A tyrosine on the strand that ends the target's chain offers a binder two kinds of grip: an aromatic ring to lean against and a backbone to pair with. The target is a bilaterian AMP-binding enzyme C-terminal domain-containing protein, possibly just one domain of it. All structures and binding outcomes here are computed, and none is measured in a laboratory.

Target sequence: MLKVDYHDAVFVVGALDETLILRGMRYHPIDIENSVMRAHKRIAECAVFTWTNLLVVVAELDGPETEALDLVALITNTVLEEHHLIVGIVVIADPGTVPINSRGEKQRMHLRDGFLADQLDPIYVAYNM

Starting sequence of the 85-residue minibinder: SIRRFIFRELERVLKRGGVSEKRIKKVMKEFEKEVAKELKEIKEKPMSEDEERDMLVKLLKKMERFLKRKFGEDFVDKHFKFINQ

Modelled complex:
Amino acid sequence: MLKVDYHDAVFVVGALDETLILRGMRYHPIDIENSVMRAHKRIAECAVFTWTNLLVVVAELDGPETEALDLVALITNTVLEEHHLIVGIVVIADPGTVPINSRGEKQRMHLRDGFLADQLDPIYVAYNM
Amino acid sequence: SIRRFIFRELERVLKRGGVSEKRIKKVMKEFEKEVAKELKEIKEKPMSEDEERDMLVKLLKKMERFLKRKFGEDFVDKHFKFINQ
């Protein structure tokens, strides 16, 4: 049972969405995101979500677009090594792509909706399948 | 939907590759014909989350091969990649 204030209760869907479920196991998105953020200084922000049983990592590249491919490999290896998770899709995007509200909370479902509707205009998309 | 995602991803890759709008429309119609069987399967039955994933993988691999045939490997590597661990 989750005990939260009404703001947290209003995003009960958001609090429930704070847990990723992959292959029946629970993961906290923030743990994965923090691992990715620590991996490289040019990653300005990171958010993760699931789609069709795939782990999707969106990372903001604050640097030359030519670094996008190197970040893909770094991200997938970091998540595999630290969390034993295979990243299904890596999205490299411009800074400001991850919606964050005034409380610093990432809007992961809004990001997911934007990705699926081709509204993010990503720099690079890599599929690890 | 998987159909919408696949065709928008194809369009994104073609646009970033500098392909003209007129040619993009032609290329997308050609790809639609190539994957017509898969598109019919998507229309004809509801799919579980695992079935959707498998279909997504299949269509993305077909798109990669299609793009390599039409534009070459260098074109594809700049805009679209399957990575292997």
């Amino acid at each position: 049972m989750l005990k939260v204030d009404y703001h947290d209760a209003v995003f009960v869907v958001g609090a429930l969405d704070e847990t990723l479920i992959l292959r029946g196991m629970r993961y906290h998105p923030i743990d994965i995101e923090n691992s990715v953020m620590r991996a490289h200084k040019r990653i300005a922000e990171c958010a993760v979500f699931t789609w069709t049983n795939l782990l999707v990592v969106v990372a903001e590249l604050d640097g030359p677009e030519t670094e996008a491919l190197d970040l893909v490999a770094l991200i997938t290896n970091t998540v595999l090594e630290e969390h034993h998770l295979i990243v299904g899709i890596v999205v490299i995007a411009d800074p400001g792509t991850v919606p964050i509200n005034s409380r610093g909370e990432k809007q992961r479902m809004h990001l997911r909706d934007g990705f699926l509707a081709d509204q993010l205009d990503p720099i690079y998309v890599a599929y690890n399948m | 939907s998987i159909r919408r995602f696949i065709f928008r991803e194809l369009e994104r890759v073609l646009k970033r590759g500098g392909v003209s709008e007129k040619r993009i429309k032609k290329v997308m119609k050609e790809f639609e014909k190539e994957v017509a069987k898969e598109l019919k399967e998507i229309k004809e039955k509801p799919m579980s989350e695992d079935e959707e994933r498998d279909m997504l993988v299949k269509l993305l691999k077909k798109m990669e091969r299609f793009l390599k045939r039409k534009f070459g490997e260098d074109f594809v590597d700049k805009h679209f990649k399957f990575i292997n661990q």

That tyrosine is target Y127. The binder meets it with its first and third helices and a short strand. Each round alters the current lead, initially the starting design, and "position" always refers to the binder.

What follows from F to L at position 5, R to L at 12, E to I at 49 and L to F at 60? F5 rests against target W51, F115, L116 and Y127, R12 against P122 and V125, E49 against N53, and L60 against Y127. The variant is far less likely to bind, by the model, and is dropped. It has no reliable placement on the target. Reshaping several contacts together may spoil the fit, but no single substitution can be blamed.

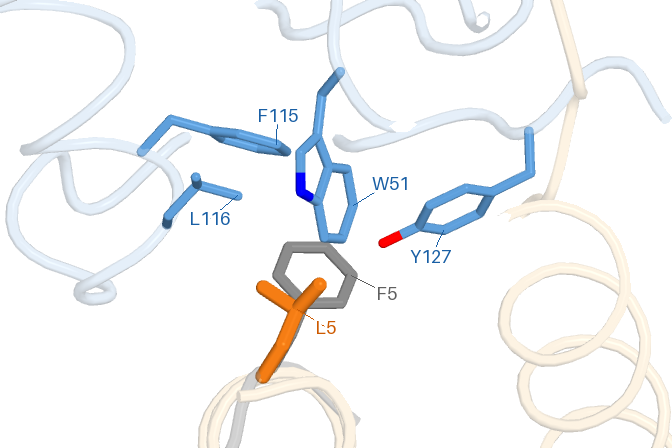
F to L at position 5, overlaid on the earlier pose, with the old side chain gray, the new one orange and target W51, F115, L116 and Y127 blue. Throughout, dashed lines are the polar contacts of just the one model drawn; only those that persist from model to model count as bonds in the text.

How does N to P at position 84 fare, where the asparagine on the binder's strand only grazes target N128? Predicted affinity increases, and this becomes the current lead. Proline makes no lasting contact, but binder I83 gains a backbone hydrogen bond with target M129, Q85 bonds to N128 and K81 reaches A126, while D77 loses its bond to Y124. Proline's restricted backbone may hold its neighbours ready for pairing.

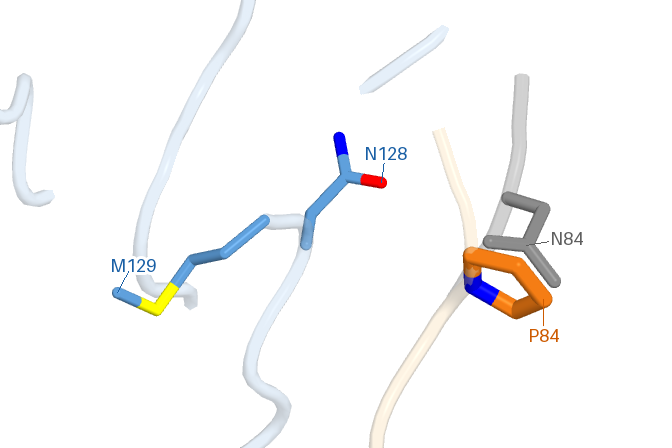
N to P at position 84, near target N128 and M129.

What about K to R at position 81? The lysine touches target L69, Y124 and A126 and pairs its backbone with Y127. Predicted affinity holds steady, so lysine stays. Arginine loses L69 but keeps the rest, suggesting that the contact with L69 matters little.

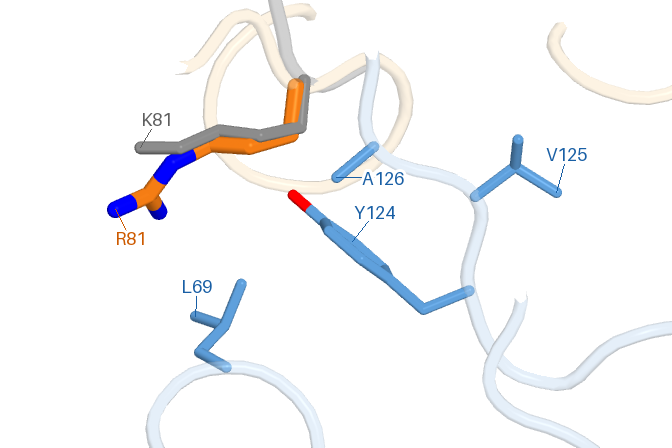
K to R at position 81, beside target L69, Y124, V125 and A126.

What happens with R to G at position 4, a first-helix residue with no regular target contact? The design is more likely to bind, by the model, and becomes the current lead. Glycine makes no contact either. Binder R8, however, moves its hydrogen bond from the backbone of target A117 to that of L116, and binder R16 gains a salt bridge with D121 and a bond to the P122 backbone. Removing a long, charged neighbour may let the helix settle differently.

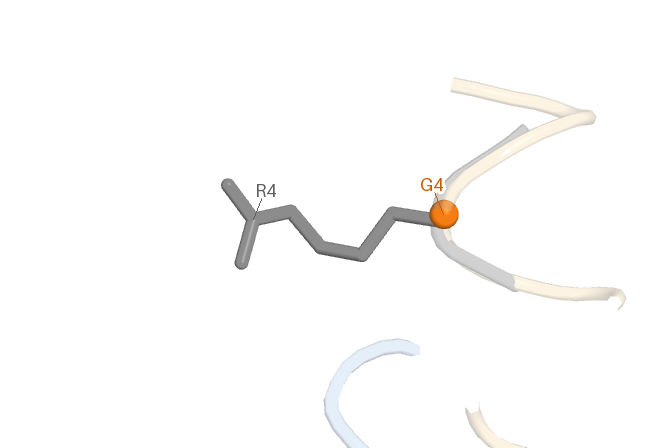
R to G at position 4, with no target residue close enough to draw.

Next comes L to Y at position 56, where the third-helix leucine nestles against target W51 and M129. How does the model respond? Predicted affinity decreases sharply, leaving no dependable binding arrangement, and leucine is kept. Tyrosine's rigid ring and polar hydroxyl probably cannot fit this hydrophobic space.

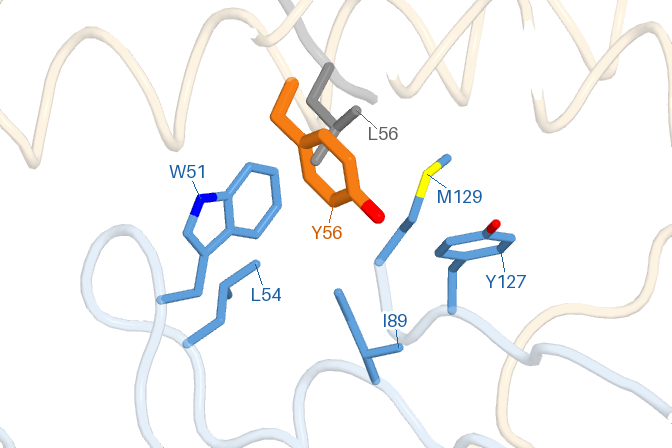
L to Y at position 56, among target W51, L54, I89, Y127 and M129.

What does E to R at position 11 do, given that the glutamate stays clear of the target? Predicted affinity increases, and the substitution is carried forward. Arginine also stays clear, so the contacts do not explain the gain.

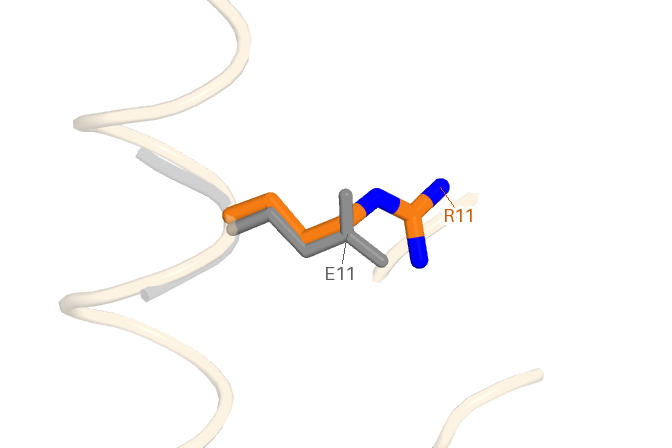
E to R at position 11, with no target residue within drawing range.

What comes of I to V at position 2, R to H at 16, E to D at 49 and K to S at 81? I2 touches target W51, R16 forms salt bridges with E65 and D121, and E49 meets T52 and N53. K81 lies against Y124 and A126, its backbone paired with V125 and Y127. By the model, this combination is more likely to bind, and all four enter the current lead. Valine leaves W51, histidine only brushes I123, aspartate retains T52, and serine keeps everything but the V125 bond. Binder R53 gains contact with target T52, while binder D77 and H79 lose backbone bonds. The lost contacts appear dispensable, though the credit cannot be divided.

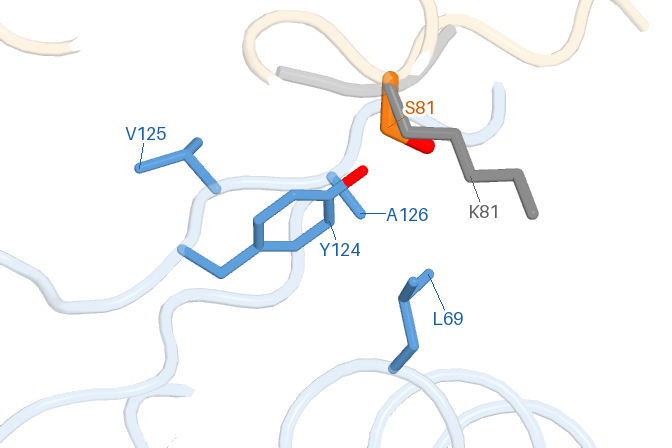
K to S at position 81, beside target L69, Y124, V125 and A126.

How does F to M at position 5 compare, with the ring currently lodged against target W51, F115, L116 and Y127? Predicted affinity increases, making this the current lead. Methionine keeps the first three contacts, gives up Y127 and bonds through its backbone to target D118. Binder S1 now pairs with the L116 backbone, and binder R8 shifts its bonding from there to the backbones of D118 and L120. A flexible hydrophobic chain plausibly fills the patch while letting the helix sit more snugly.

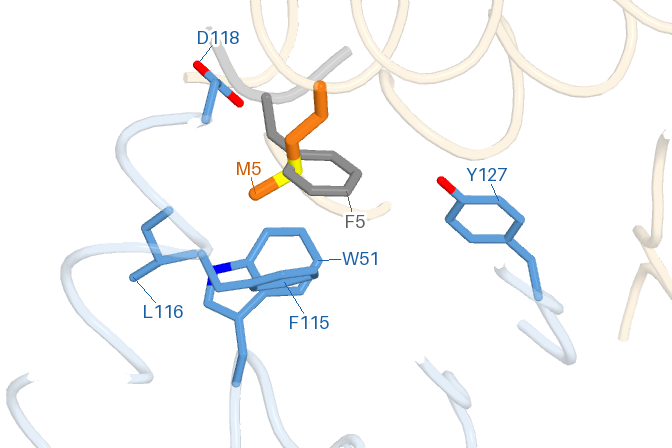
F to M at position 5, among target W51, F115, L116, D118 and Y127.

What is the effect of I to N at position 83? The isoleucine touches target N128 and pairs its backbone with Y127 and M129. Predicted affinity is essentially unchanged, and isoleucine remains. Asparagine preserves those contacts, although binder R53 loses a bond to target T52. This position seems to work mainly through its backbone.

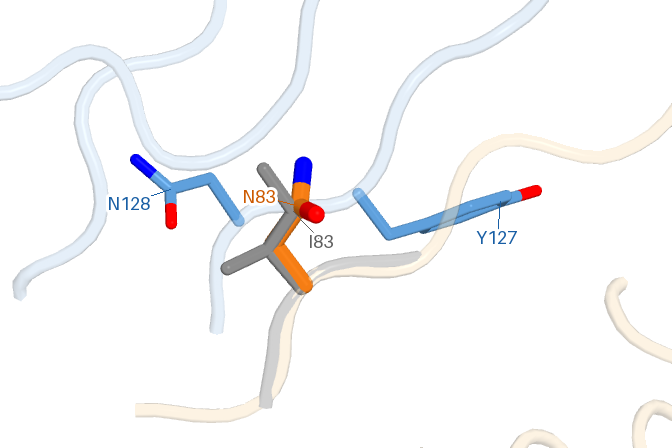
I to N at position 83, next to target Y127 and N128.

And K to G at position 22, a second-helix lysine that does not engage the target? The variant is about as likely to bind, by the model, and is not adopted. Glycine makes no contact either, consistent with a position outside the interface.

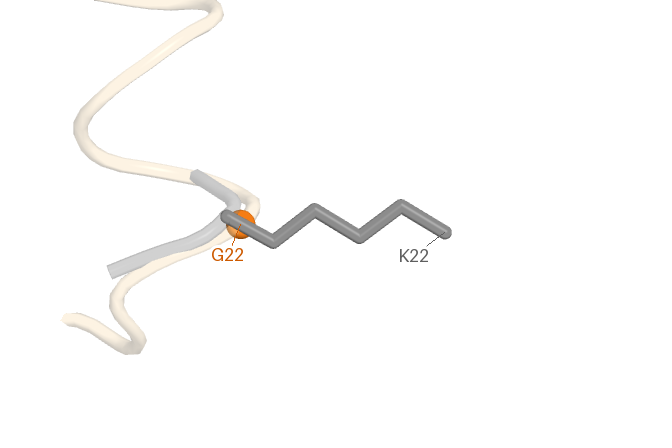
K to G at position 22, with no target residue near enough to show.

What results from S to E at position 1, whose backbone bonds with that of target L116? Predicted affinity decreases, so serine stays. Glutamate merely skims L116. Binder M5 loses its bond to target D118 and R53 a bond to T52, although R8 gains a salt bridge with D118. A larger, negative side chain near that aspartate may unseat the start of the helix.

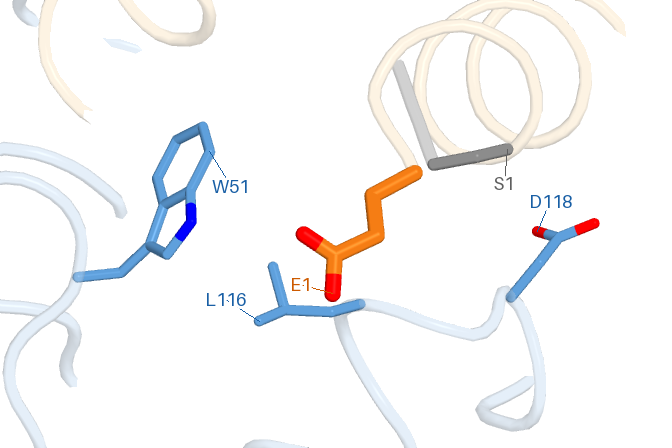
S to E at position 1, near target W51, L116 and D118.

How does the design respond to R to S at position 8, R to K at 12, H to F at 79 and F to V at 80? R8 bonds to the backbones of target D118 and L120 and forms a salt bridge with D121. R12 lies along P122 and Y124 and bonds to the I123 backbone, while H79 and F80 just graze Y124. The design becomes much less likely to bind, by the model, and is discarded. No credible complex emerges. Losing both arginines' hydrogen bonds is a plausible cause, but this round cannot isolate it.

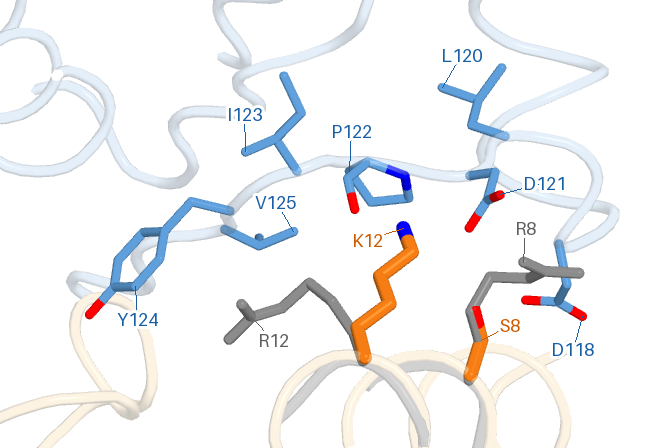
R to S at position 8 and R to K at 12, overlaid on the earlier pose beside target D118 and L120 through V125.

What about M to N at position 5, V to S at 57, L to H at 60 and P to I at 84? M5 fills the patch of target W51, F115 and L116, V57 touches M129, L60 touches Y127, and P84 lightly meets M129. Predicted affinity decreases steeply, and the current lead stands. The model cannot place this variant with confidence. Three hydrophobic contacts turn polar and the proline goes, and any of these could contribute.

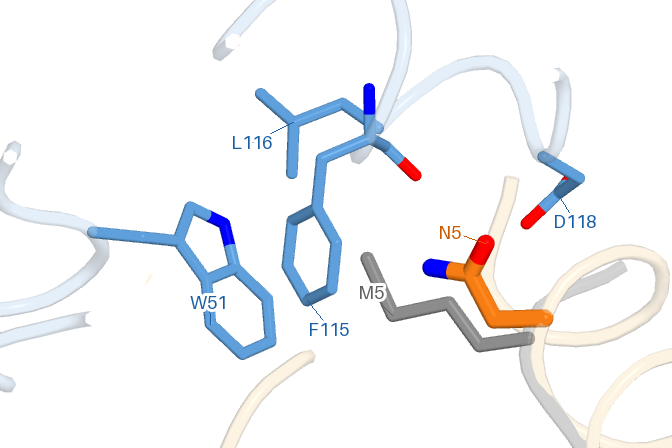
M to N at position 5, overlaid on the earlier pose near target W51, F115, L116 and D118.

What follows from E to K at position 73, a fourth-helix glutamate with no persistent target contact? Predicted affinity stays level, and glutamate is retained. Lysine also misses the target, so charge here probably matters little.

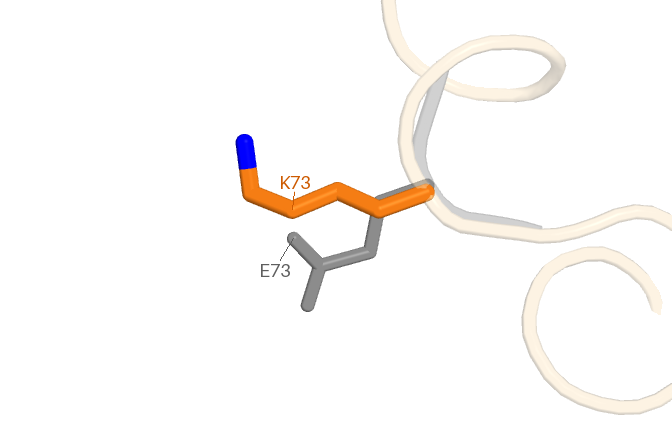
E to K at position 73, with no target residue close enough to appear.

How does E to F at position 9 turn out, where glutamate both touches target Y127 and hydrogen-bonds to it? The variant is less likely to bind, by the model, and is set aside. Phenylalanine contacts V125 and Y127 but cannot supply the bond. Binder M5 loses its hold on target W51 and D118, even as binder R8 and R12 gain salt bridges. The tyrosine appears to suit a polar partner at this position.

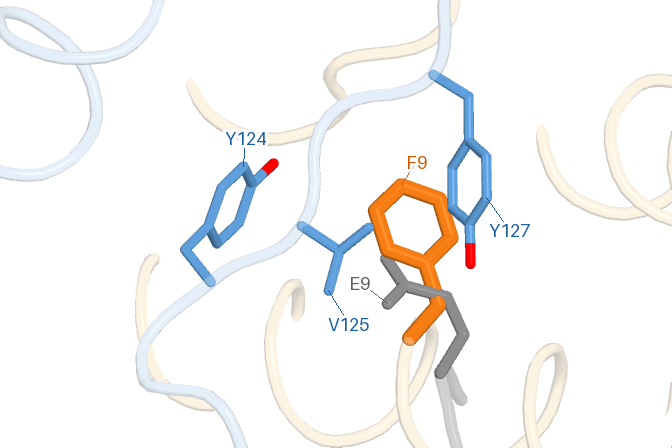
E to F at position 9, beside target Y124, V125 and Y127.

What happens with H to M at position 16, K to I at 78, S to L at 81 and P to F at 84? H16 rests on target Y124, K78 grazes it, S81 meets Y124, A126 and the Y127 backbone, and P84 brushes M129. A large decrease in predicted affinity follows, so none is kept. The new residues retain those contacts and leucine adds target L69, but binder M5 loses W51 and D118, and binder E9 loses its bond to Y127. The added hydrophobic bulk or the missing proline may disturb the first helix indirectly.

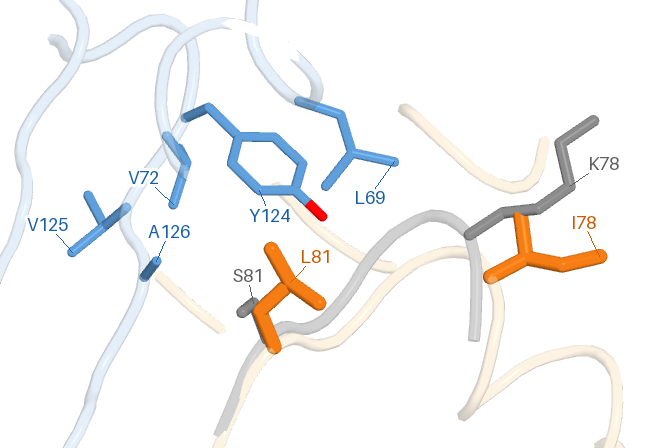
S to L at position 81 and K to I at 78, near target L69, V72, Y124, V125 and A126.

What does R to V at position 53 change? The arginine hydrogen-bonds to target T52 and lies against T52, L54 and M129. Predicted affinity hardly moves, and arginine stays. Valine gives up the bonds and M129 but touches W51, T52 and L54, so hydrophobic contact may compensate.

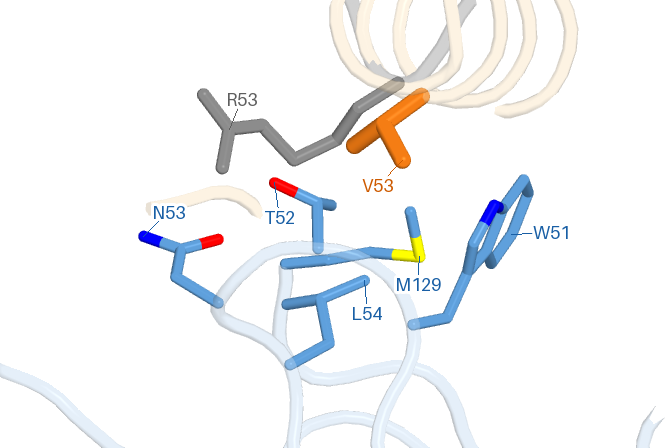
R to V at position 53, among target W51, T52, N53, L54 and M129.

How does R to F at position 8 fare, replacing the side chain that grips target D118, L120 and D121? By the model, the variant is far less likely to bind, and arginine is retained. Phenylalanine touches only P122. Binder M5 and E9 also lose their bonds to target D118 and Y127, and binder H16 leaves Y124. This acidic loop, with its exposed backbone oxygens, seems to need a positive hydrogen-bond donor.

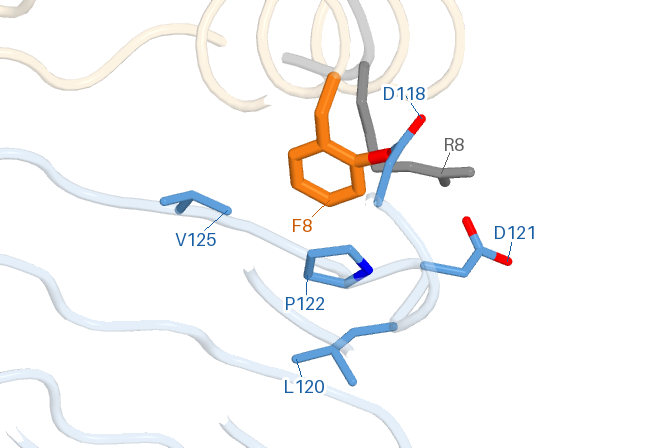
R to F at position 8, near target D118, L120, D121, P122 and V125.

What comes of R to M at position 12, where arginine lines target P122 and Y124 and bonds to the I123 backbone? Predicted affinity decreases, and the current lead is unchanged. Methionine keeps both surface contacts and adds V125, but loses the bond. Although binder H16 takes over bonding to I123, binder M5 slips from target W51 and D118. Arginine's polar tip probably helps align the helix.

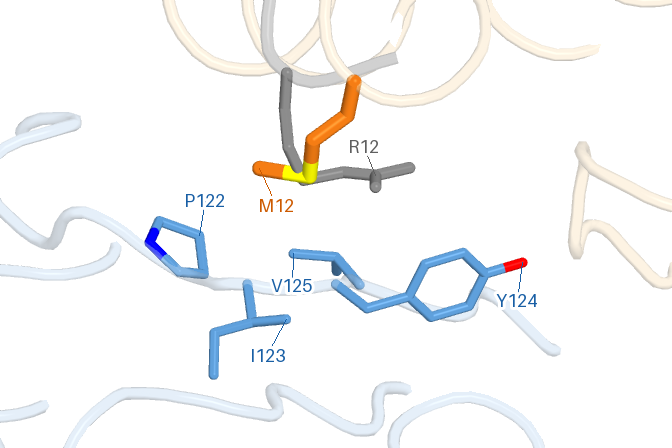
R to M at position 12, beside target P122, I123, Y124 and V125.

The best design overall is the one reached with F to M at position 5. It also carries V2, G4, R11, H16, D49, S81 and P84. Its modelled interface is confident, and it is far more likely to bind than the starting design, by the model.

Final sequence: SVRGMIFRELRRVLKHGGVSEKRIKKVMKEFEKEVAKELKEIKEKPMSDDEERDMLVKLLKKMERFLKRKFGEDFVDKHFSFIPQ

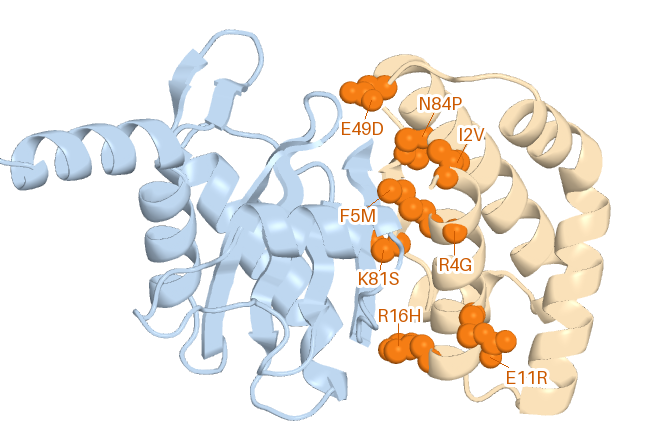
The final complex, with the target pale blue, the binder pale orange and side chains that differ from the start as orange spheres.

For this target, the predictions favor a first helix anchored by both hydrophobic and polar contacts. Position 5 suits a flexible methionine against target W51, F115 and L116. Position 8 suits arginine for the loop from target D118 to D121, position 12 arginine for the I123 backbone, and position 9 a hydrogen-bonding glutamate for Y127. Serine is preferred to glutamate at position 1, and glycine to arginine at 4.

On the third helix, the predictions favor leucine at 56 against target W51 and M129, with hydrophobic residues at 57 and 60 supported less directly. Positions 81 and 83 pair their backbones with the target's last strand and tolerate some side-chain variety, apparently helped by proline at 84. The changes to avoid are tyrosine at 56, hydrophobic replacements at 8, 9 or 12, and turning the hydrophobic contacts polar together. Extra salt bridges do not make up for a loosened first helix in these predictions.